User: The target is a MIP18 family-like domain-containing protein from the Methanomada group.

Target sequence: MSEELALAVKDAVSVVNDPHMGVSIVDMGIVQSIAIEGSTAELVIKPTNPGCMSVTRIAAQAKAEALKVEGIDKVKIIIEGHVMADSLNEMLNRD

Starting nanobody sequence: EVQLVESGGGLVQPGGSLTLSCAASGSTSNILTMAWYRQAPGKKRELVAEINFLGLTDYMDSVKGRFTISRDNAKNSVYLQMNSLRAEDTAVYYCAALAFIGRGGIEYHWGQGTLVTVSS

In silico complex, binder last:
């Protein structure tokens, strides 16, 4: 059940591309992990560059795509490895 | 609702400069990023430059060093300074805003576009 939902979330977020490479953020490994707890998906996003300036848009788009998945009511974003991770996580996870 | 109004487009010679402006109005408090996209005839719309709520910027490779995105928070406006313009920069330029709308949702807003023509 949660494994199937995690795969569905992974597929949904795979449409988000890195603007520099034009490649899916899933294929680049930027989406480090996807965890499901009930109807909440938790996405760990680690940019390849700790000063990555596109990460806000990438994370917001990934959250929006994950919320489209049937069975997902809430998405929590965890940005790791970015110099401004705390501010980004605060803004991206507003209810 | 967020409204975006672009201005500053026009005809310019190769090597010339233009400044595009985008003013945001309405429900602007939750804008996460503002960006410039462009679309040339027969091509897909592409991200040119973006700036987030913390002031971090990013650029497509072909415009790095020539274009600068900036913002004026007091005016809820973003600007694109375009220098060393080339014929391939000819396109309709669109301002875009990605806004958090609560309950985990986001919404993308678009301006009407402003035409930039680089021709001798």
């Amino acid at each position: 059940m949660s494994e199937e939902l995690a795969l569905a979330v992974k597929d949904a977020v795979s449409v988000v591309n890195d603007p520099h490479m034009g490649v899916s953020i899933v294929d680049m490994g930027i989406v480090q992990s996807i965890a499901i707890e009930g109807s909440t998906a938790e996405l760990v996003i680690k940019p390849t560059n700790p000063g990555c300036m596109s990460v806000t848009r990438i994370a917001a788009q990934a959250k929006a795509e994950a919320l489209k998945v049937e069975g997902i009511d809430k998405v929590k974003i965890i940005i790791e490895g970015h110099v401004m991770a705390d501010s980004l996580n605060e803004m991206l996870n507003r209810d | 609702e967020v409204q975006l109004v672009e201005s500053g487009g026009g005809l310019v010679q190769p090597g010339g400069s233009l400044t595009l402006s985008c003013a945001a109005s309405g429900s602007t408090s939750n804008i996460l990023t503002m960006a410039w996209y462009r679309q040339a005839p027969g091509k897909k719309r592409e991200l040119v430059a973006e700036i987030n709520f913390l002031g971090l910027t990013d650029y497509m490779d072909s415009v790095k060093g020539r274009f600068t995105i900036s913002r004026d928070n007091a005016k809820n406006s973003v600007y694109l300074q375009m220098n060393s313009l080339r014929a391939e920069d000819t396109a309709v330029y669109y301002c875009a805003a990605l806004a958090f709308i609560g309950r985990g949702g986001i919404e993308y807003h678009w301006g009407q576009g402003t035409l930039v023509t680089v021709s001798s």

Model: All structures and binding outcomes here are computed predictions, with nothing measured in an experiment.

User: The first round makes E50D and N52D in the nanobody's CDR2, numbering sequentially along each chain. What happens?

Model: The modelled interaction gets stronger, and this becomes the parent sequence. The shorter Asp50 gives up Glu50's hydrogen bond to target Ser54 but keeps the salt bridge to target Arg57 and now rests against it. Asp52, like Asn52, hydrogen-bonds to target Thr56. Binder Leu47 and Asp58 also engage Arg57, the latter through a salt bridge, while some packing on target Ser87 and Ala64 is lost. Enclosing the positive arginine more fully may explain the gain, though neither mutation can be credited alone.

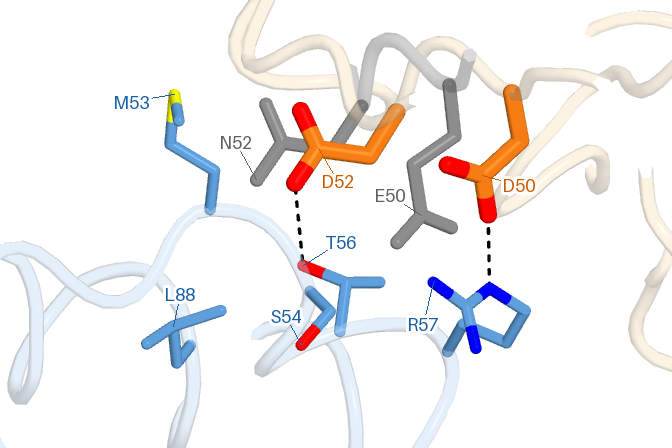
E50D and N52D, with old side chains in gray, new ones in orange, and target residues including Ser54, Thr56 and Arg57 in blue. In every panel, a dashed line is a polar contact in that particular model; only those that persist from model to model count as bonds in the text.

User: What about N30E with L32F, in CDR1?

Model: Predicted binding is greatly reduced. In the parent sequence, Asn30 hydrogen-bonds to target Arg94 and Leu32 lies against target Met91. The mutant has no reliable placement on the target, so its contacts are unknown. Glutamate might seem a natural partner for arginine, but its effect cannot be separated from that of the bulkier Phe32. Neither mutation is kept.

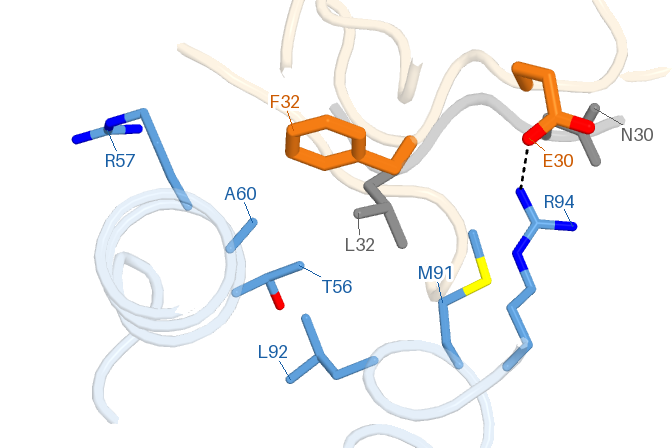
N30E and L32F, shown with target Met91, Leu92 and Arg94.

User: How does F53W fare in CDR2?

Model: It ranks lower, so Phe53 stays. That ring sits against target Thr56, Leu88 and Met91, a largely nonpolar patch formed by helical residues. With tryptophan, the binding arrangement becomes uncertain. The larger ring system may not fit the space that phenylalanine occupies.

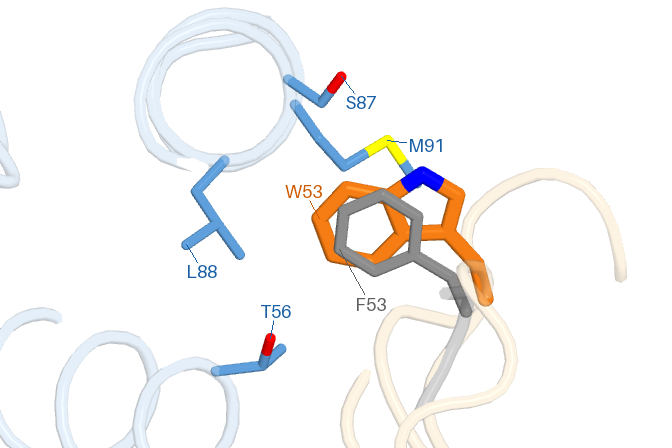
F53W beside target Thr56, Ser87, Leu88 and Met91.

User: And T57S, in the same loop?

Model: Predicted binding is essentially unchanged, and the parent sequence keeps Thr57. Threonine and serine alike only graze target Met53, so removing the methyl group appears to cost little at the interface.

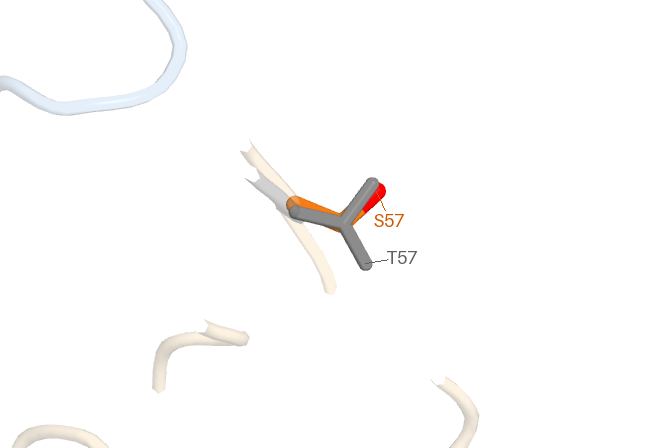
T57S, with no target residue near enough to be drawn.

User: What does I106R do in CDR3?

Model: It is predicted to diminish binding sharply and is dropped. Binder Ile106 leans on Ala60 and Lys63 of a target helix, whereas the arginine variant yields no dependable model of the complex. A plausible reason is that it replaces compact hydrophobic packing with a long, positive side chain next to a lysine of the same charge.

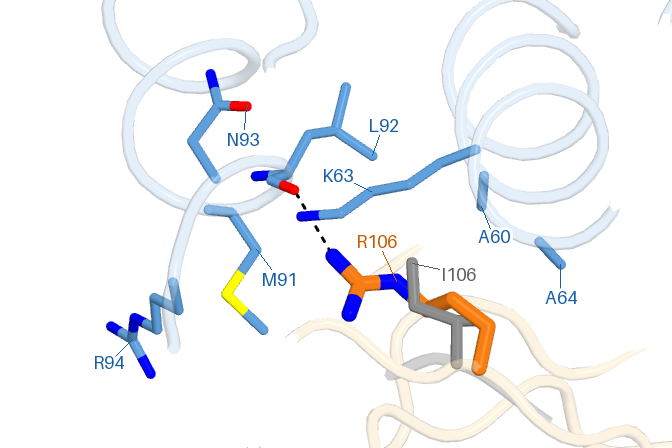
I106R with nearby target residues, including Ala60, Lys63 and Ala64.

User: How does S29V in CDR1 turn out?

Model: The modelled interaction gets weaker, so Ser29 remains. The serine only brushes target Met91 and Arg94, while Val29 makes a backbone hydrogen bond to Arg94. That looks like a gain, so the contacts do not explain the result.

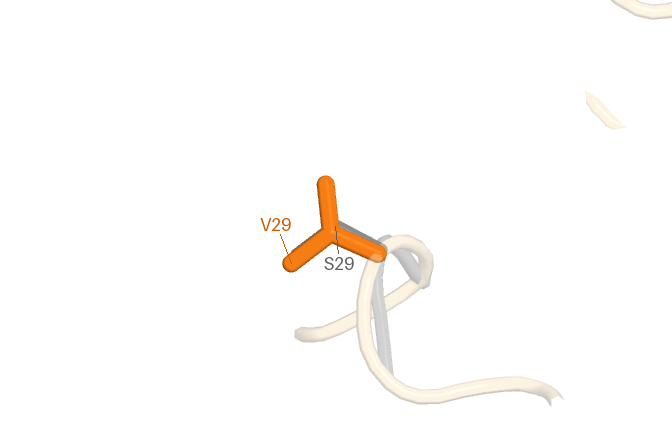
S29V, with no target residue within drawing range.

User: What comes of F100L in CDR3?

Model: Predicted binding is improved, and Leu100 joins the parent sequence. Phe100 presses against target Met91, Leu92 and Arg94, whereas leucine only skims these and Lys63. Meanwhile binder Leu32 gains contact with target Leu92, and binder Asn30 loses its hydrogen bond to target Arg94. Removing the ring may let Leu32 settle more fully onto the hydrophobic patch, outweighing what is lost.

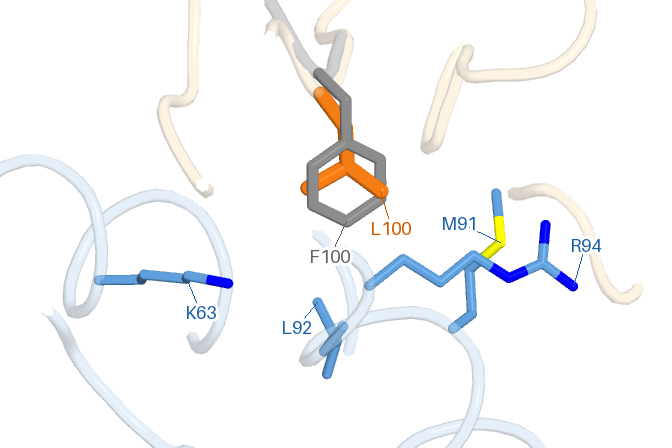
F100L alongside target Lys63, Met91, Leu92 and Arg94.

User: Back in CDR2, what is the effect of D58Q?

Model: The design ranks far lower, and Asp58 is retained. The aspartate lies against target His20, hydrogen-bonds to it and forms a salt bridge with target Arg57. Neutral Gln58 trades all this for a hydrogen bond to target Ser54. In CDR3, binder Leu98 and Ile106 also lose their packing against target Ala60 and Lys63, respectively. A short, negative side chain seems well suited to linking His20 and Arg57.

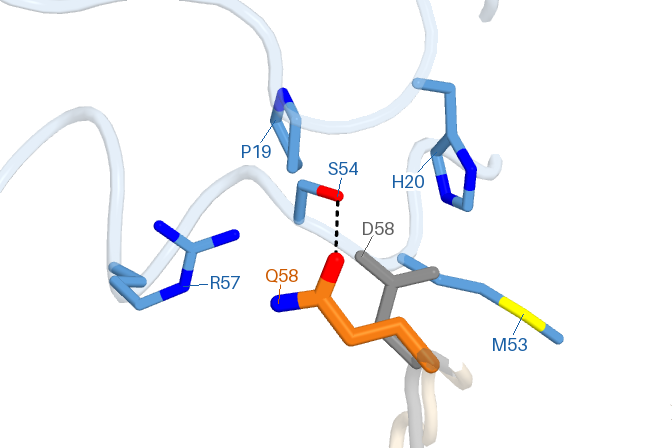
D58Q among target residues including His20, Ser54 and Arg57.

User: Suppose a round combines D58F, Y59F and I106L?

Model: The modelled interaction gets much weaker, and none is kept. In the parent sequence, Asp58 holds target His20 and Arg57, Tyr59 just reaches His20, and Ile106 meets target Ala60 and Lys63. The mutant cannot be positioned with confidence. Losing the aspartate's charge is a likely contributor, given D58Q, but this round does not isolate it.

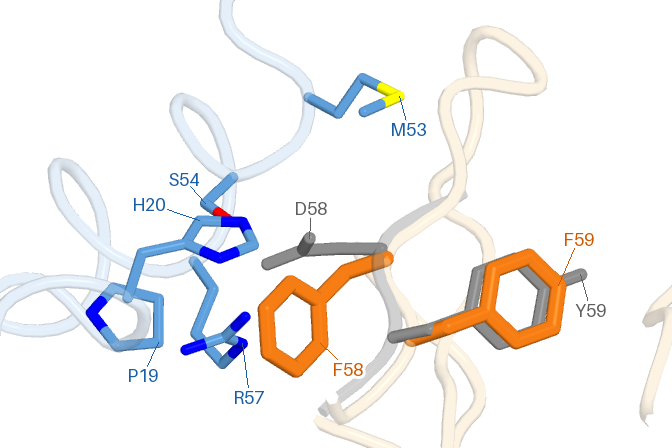
D58F and Y59F, shown with target Pro19, His20 and Arg57.

User: What about L54F alone, also in CDR2?

Model: Predicted binding is strongly reduced, so Leu54 stays. The leucine nestles against target Met84 and Leu88, and no trustworthy arrangement emerges with phenylalanine. Both side chains are hydrophobic, which suggests that the difficulty is the size or flat shape of the ring.

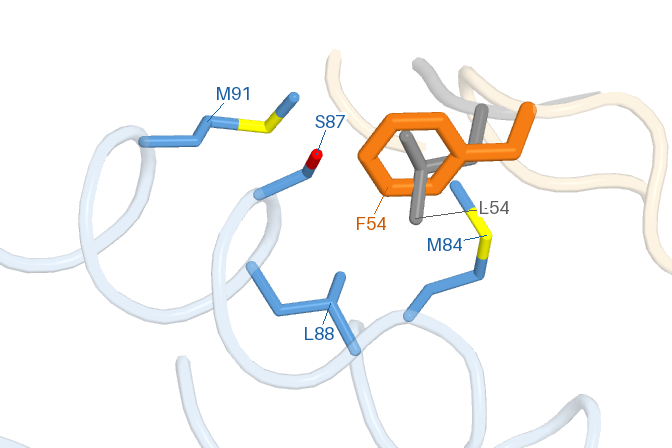
L54F next to target Met84, Ser87, Leu88 and Met91.

User: And if L54F comes with F53I and I106L?

Model: That combination ranks far lower too and is discarded. It changes binder Phe53 and Leu54, which together cover target Thr56, Met84, Ser87, Leu88 and Met91, along with binder Ile106 beside target Ala60 and Lys63. The new contacts are too uncertain to describe. Shrinking position 53 shows no sign of compensating for a larger position 54, at least with Leu106 present.

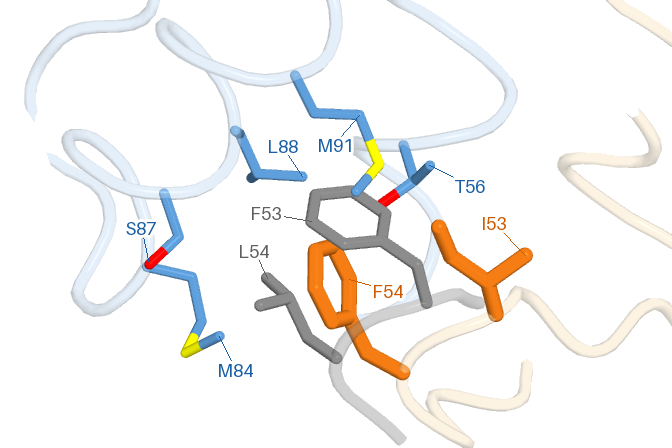
F53I and L54F with target residues including Thr56, Met84, Leu88 and Met91.

User: How does the nanobody respond to L32V in CDR1?

Model: This mutation is predicted to diminish binding greatly and is not carried forward. Leu32 contacts target Met91 and Leu92. The shorter valine keeps Met91 but touches target Thr56 in place of Leu92. Binder Thr33 also loses its packing with Thr56, and binder Leu98 with target Ala60. Leucine's reach may help seat the surrounding residues.

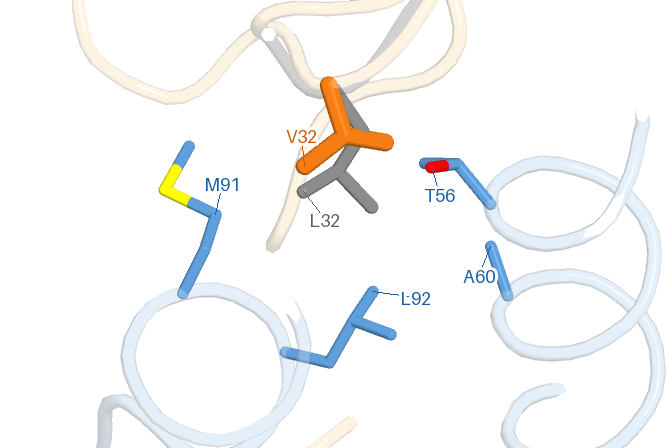
L32V near target Thr56, Ala60, Met91 and Leu92.

User: What does L32M give at that position?

Model: Again the modelled interaction gets far weaker, and Leu32 remains. In place of leucine's defined fit against target Met91 and Leu92, methionine gives no credible bound arrangement. Reach and hydrophobicity alone therefore seem insufficient, and leucine's branched shape may matter as well.

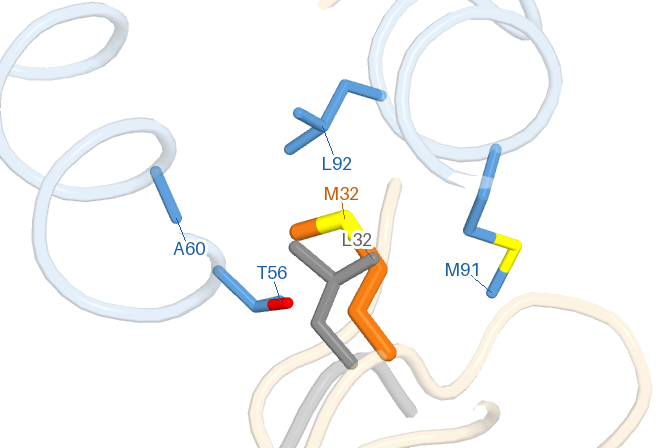
L32M, shown with target Thr56, Ala60, Met91 and Leu92.

User: What happens with L56M in CDR2, plus R103K and I106V in CDR3?

Model: Together they are predicted to boost binding, and all enter the parent sequence. Met56 preserves leucine's contact with target Met53 and extends to target His82. Val106 sits against target Ala60 and Ala64, where isoleucine meets Ala60 and Lys63. Lys103, like the arginine it replaces, stays at the fringe near target Asp95. Binder Gly104 gains a backbone hydrogen bond to target Lys63, and binder Asp50 gains packing with target Arg57. The benefit could come from either loop or both.

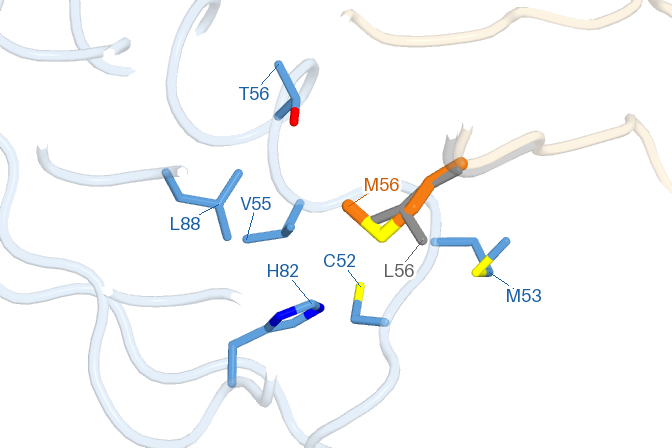
L56M with surrounding target residues, including Met53 and His82.

User: How do D52Q and F53I do together in CDR2?

Model: They rank far lower, leaving the parent sequence as it is. Asp52 hydrogen-bonds to and rests on target Thr56, while Phe53 spans target Thr56, Leu88 and Met91. With both replaced, the nanobody's position is unresolved. Lengthening the polar residue and removing the ring could each disturb the fit around Thr56.

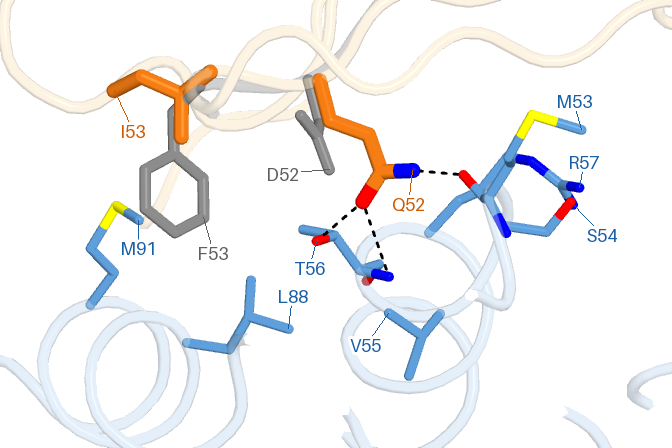
D52Q and F53I beside target Thr56, Arg57, Leu88 and Met91.

User: What about T57I?

Model: Predicted binding is improved, and Ile57 is carried forward. Like threonine, it makes only glancing contact with target Met53, so the contacts offer no explanation. An effect on the shape of CDR2 is possible but speculative.

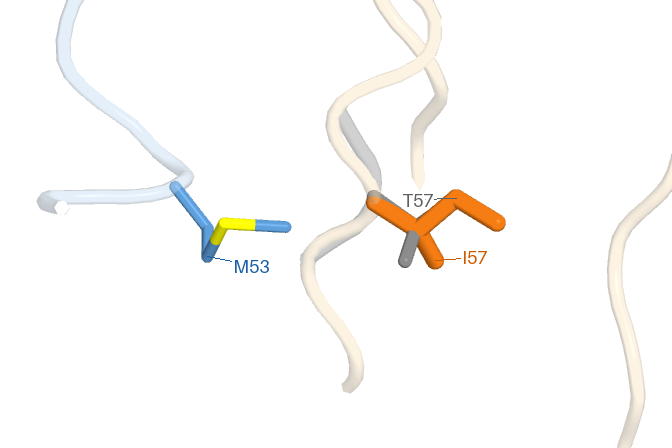
T57I next to target Met53.

User: How does L32F behave without N30E?

Model: The modelled interaction gets much weaker, so the parent sequence keeps Leu32 against target Met91 and Leu92. The phenylalanine variant has no reliably predicted binding mode. With valine and methionine also faring poorly, this site appears to select for leucine's particular size and shape.

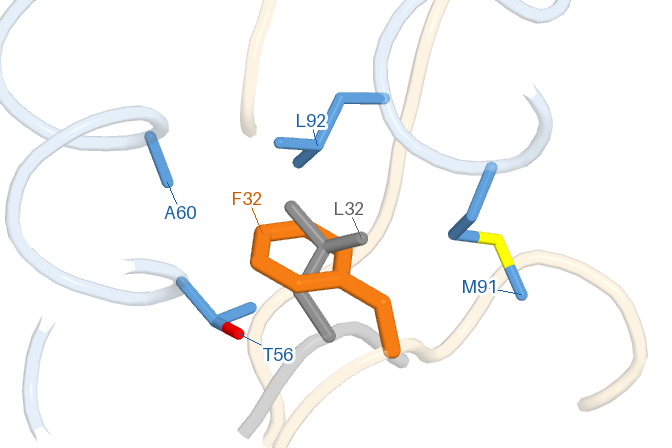
L32F alongside target Thr56, Ala60, Met91 and Leu92.

User: And a round with S29Q, I57V and Y108F, one in each CDR?

Model: Predicted binding is greatly reduced, and none is adopted. Binder positions 29 and 57 remain marginal neighbours of target Met91 and Met53, respectively. Tyr108 hydrogen-bonds to target Gln61, whereas Phe108, lacking the hydroxyl, hardly reaches it. Binder Asp50 also loses packing with target Arg57, while binder Asp58 gains some with Met53. The missing hydrogen bond is a reasonable suspect, but earlier mutations at 29 and 57 also shift the ranking, so Y108F cannot take the blame alone.

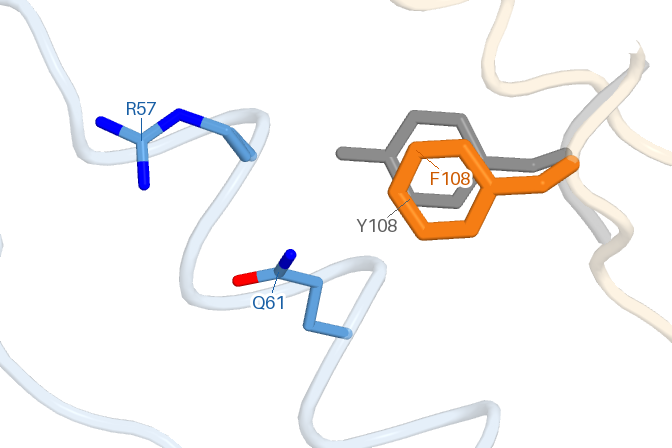
Y108F with target Arg57 and Gln61.

User: Which design is best overall?

Model: It carries E50D, N52D, L56M, T57I, F100L, R103K and I106V. It ranks far higher than the starting nanobody, and its interface is predicted with confidence.

Final sequence: EVQLVESGGGLVQPGGSLTLSCAASGSTSNILTMAWYRQAPGKKRELVADIDFLGMIDYMDSVKGRFTISRDNAKNSVYLQMNSLRAEDTAVYYCAALALIGKGGVEYHWGQGTLVTVSS

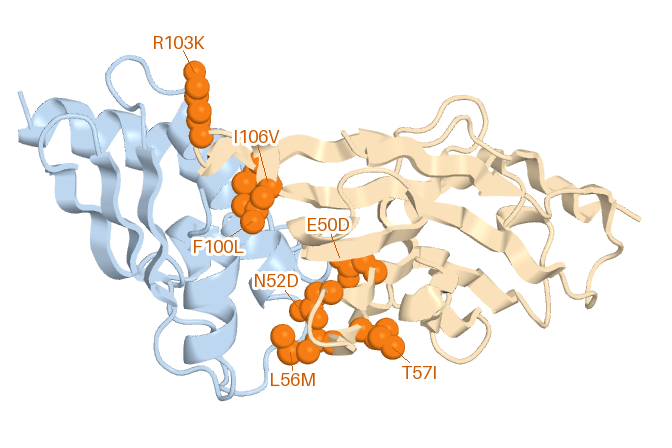
The whole final complex, with the target in pale blue, the binder in pale orange and side chains that differ from the start as orange spheres.

User: What does this target want from a binder?

Model: The predictions favor short acidic side chains in CDR2. Binder Asp50 and Asp58 form salt bridges with target Arg57, Asp58 also hydrogen-bonds to target His20, and Asp52 hydrogen-bonds to target Thr56.

Beside these, they favor closely fitted hydrophobic residues: binder Leu32, Phe53 and Leu54 over the target patch of Met84, Leu88, Met91 and Leu92. The best design also places Met56 against target Met53 and His82, while its Leu98, compact Val106 and hydrogen-bonding Tyr108 line the target helix from Arg57 to Ala64. At the binder's edge, leucine is preferred to phenylalanine at 100, and isoleucine to threonine at 57, despite little direct contact.

The changes to avoid, by these predictions, are replacing binder Leu32, enlarging Phe53 or Leu54, removing the charge at 58, and putting arginine at 106 beside target Lys63.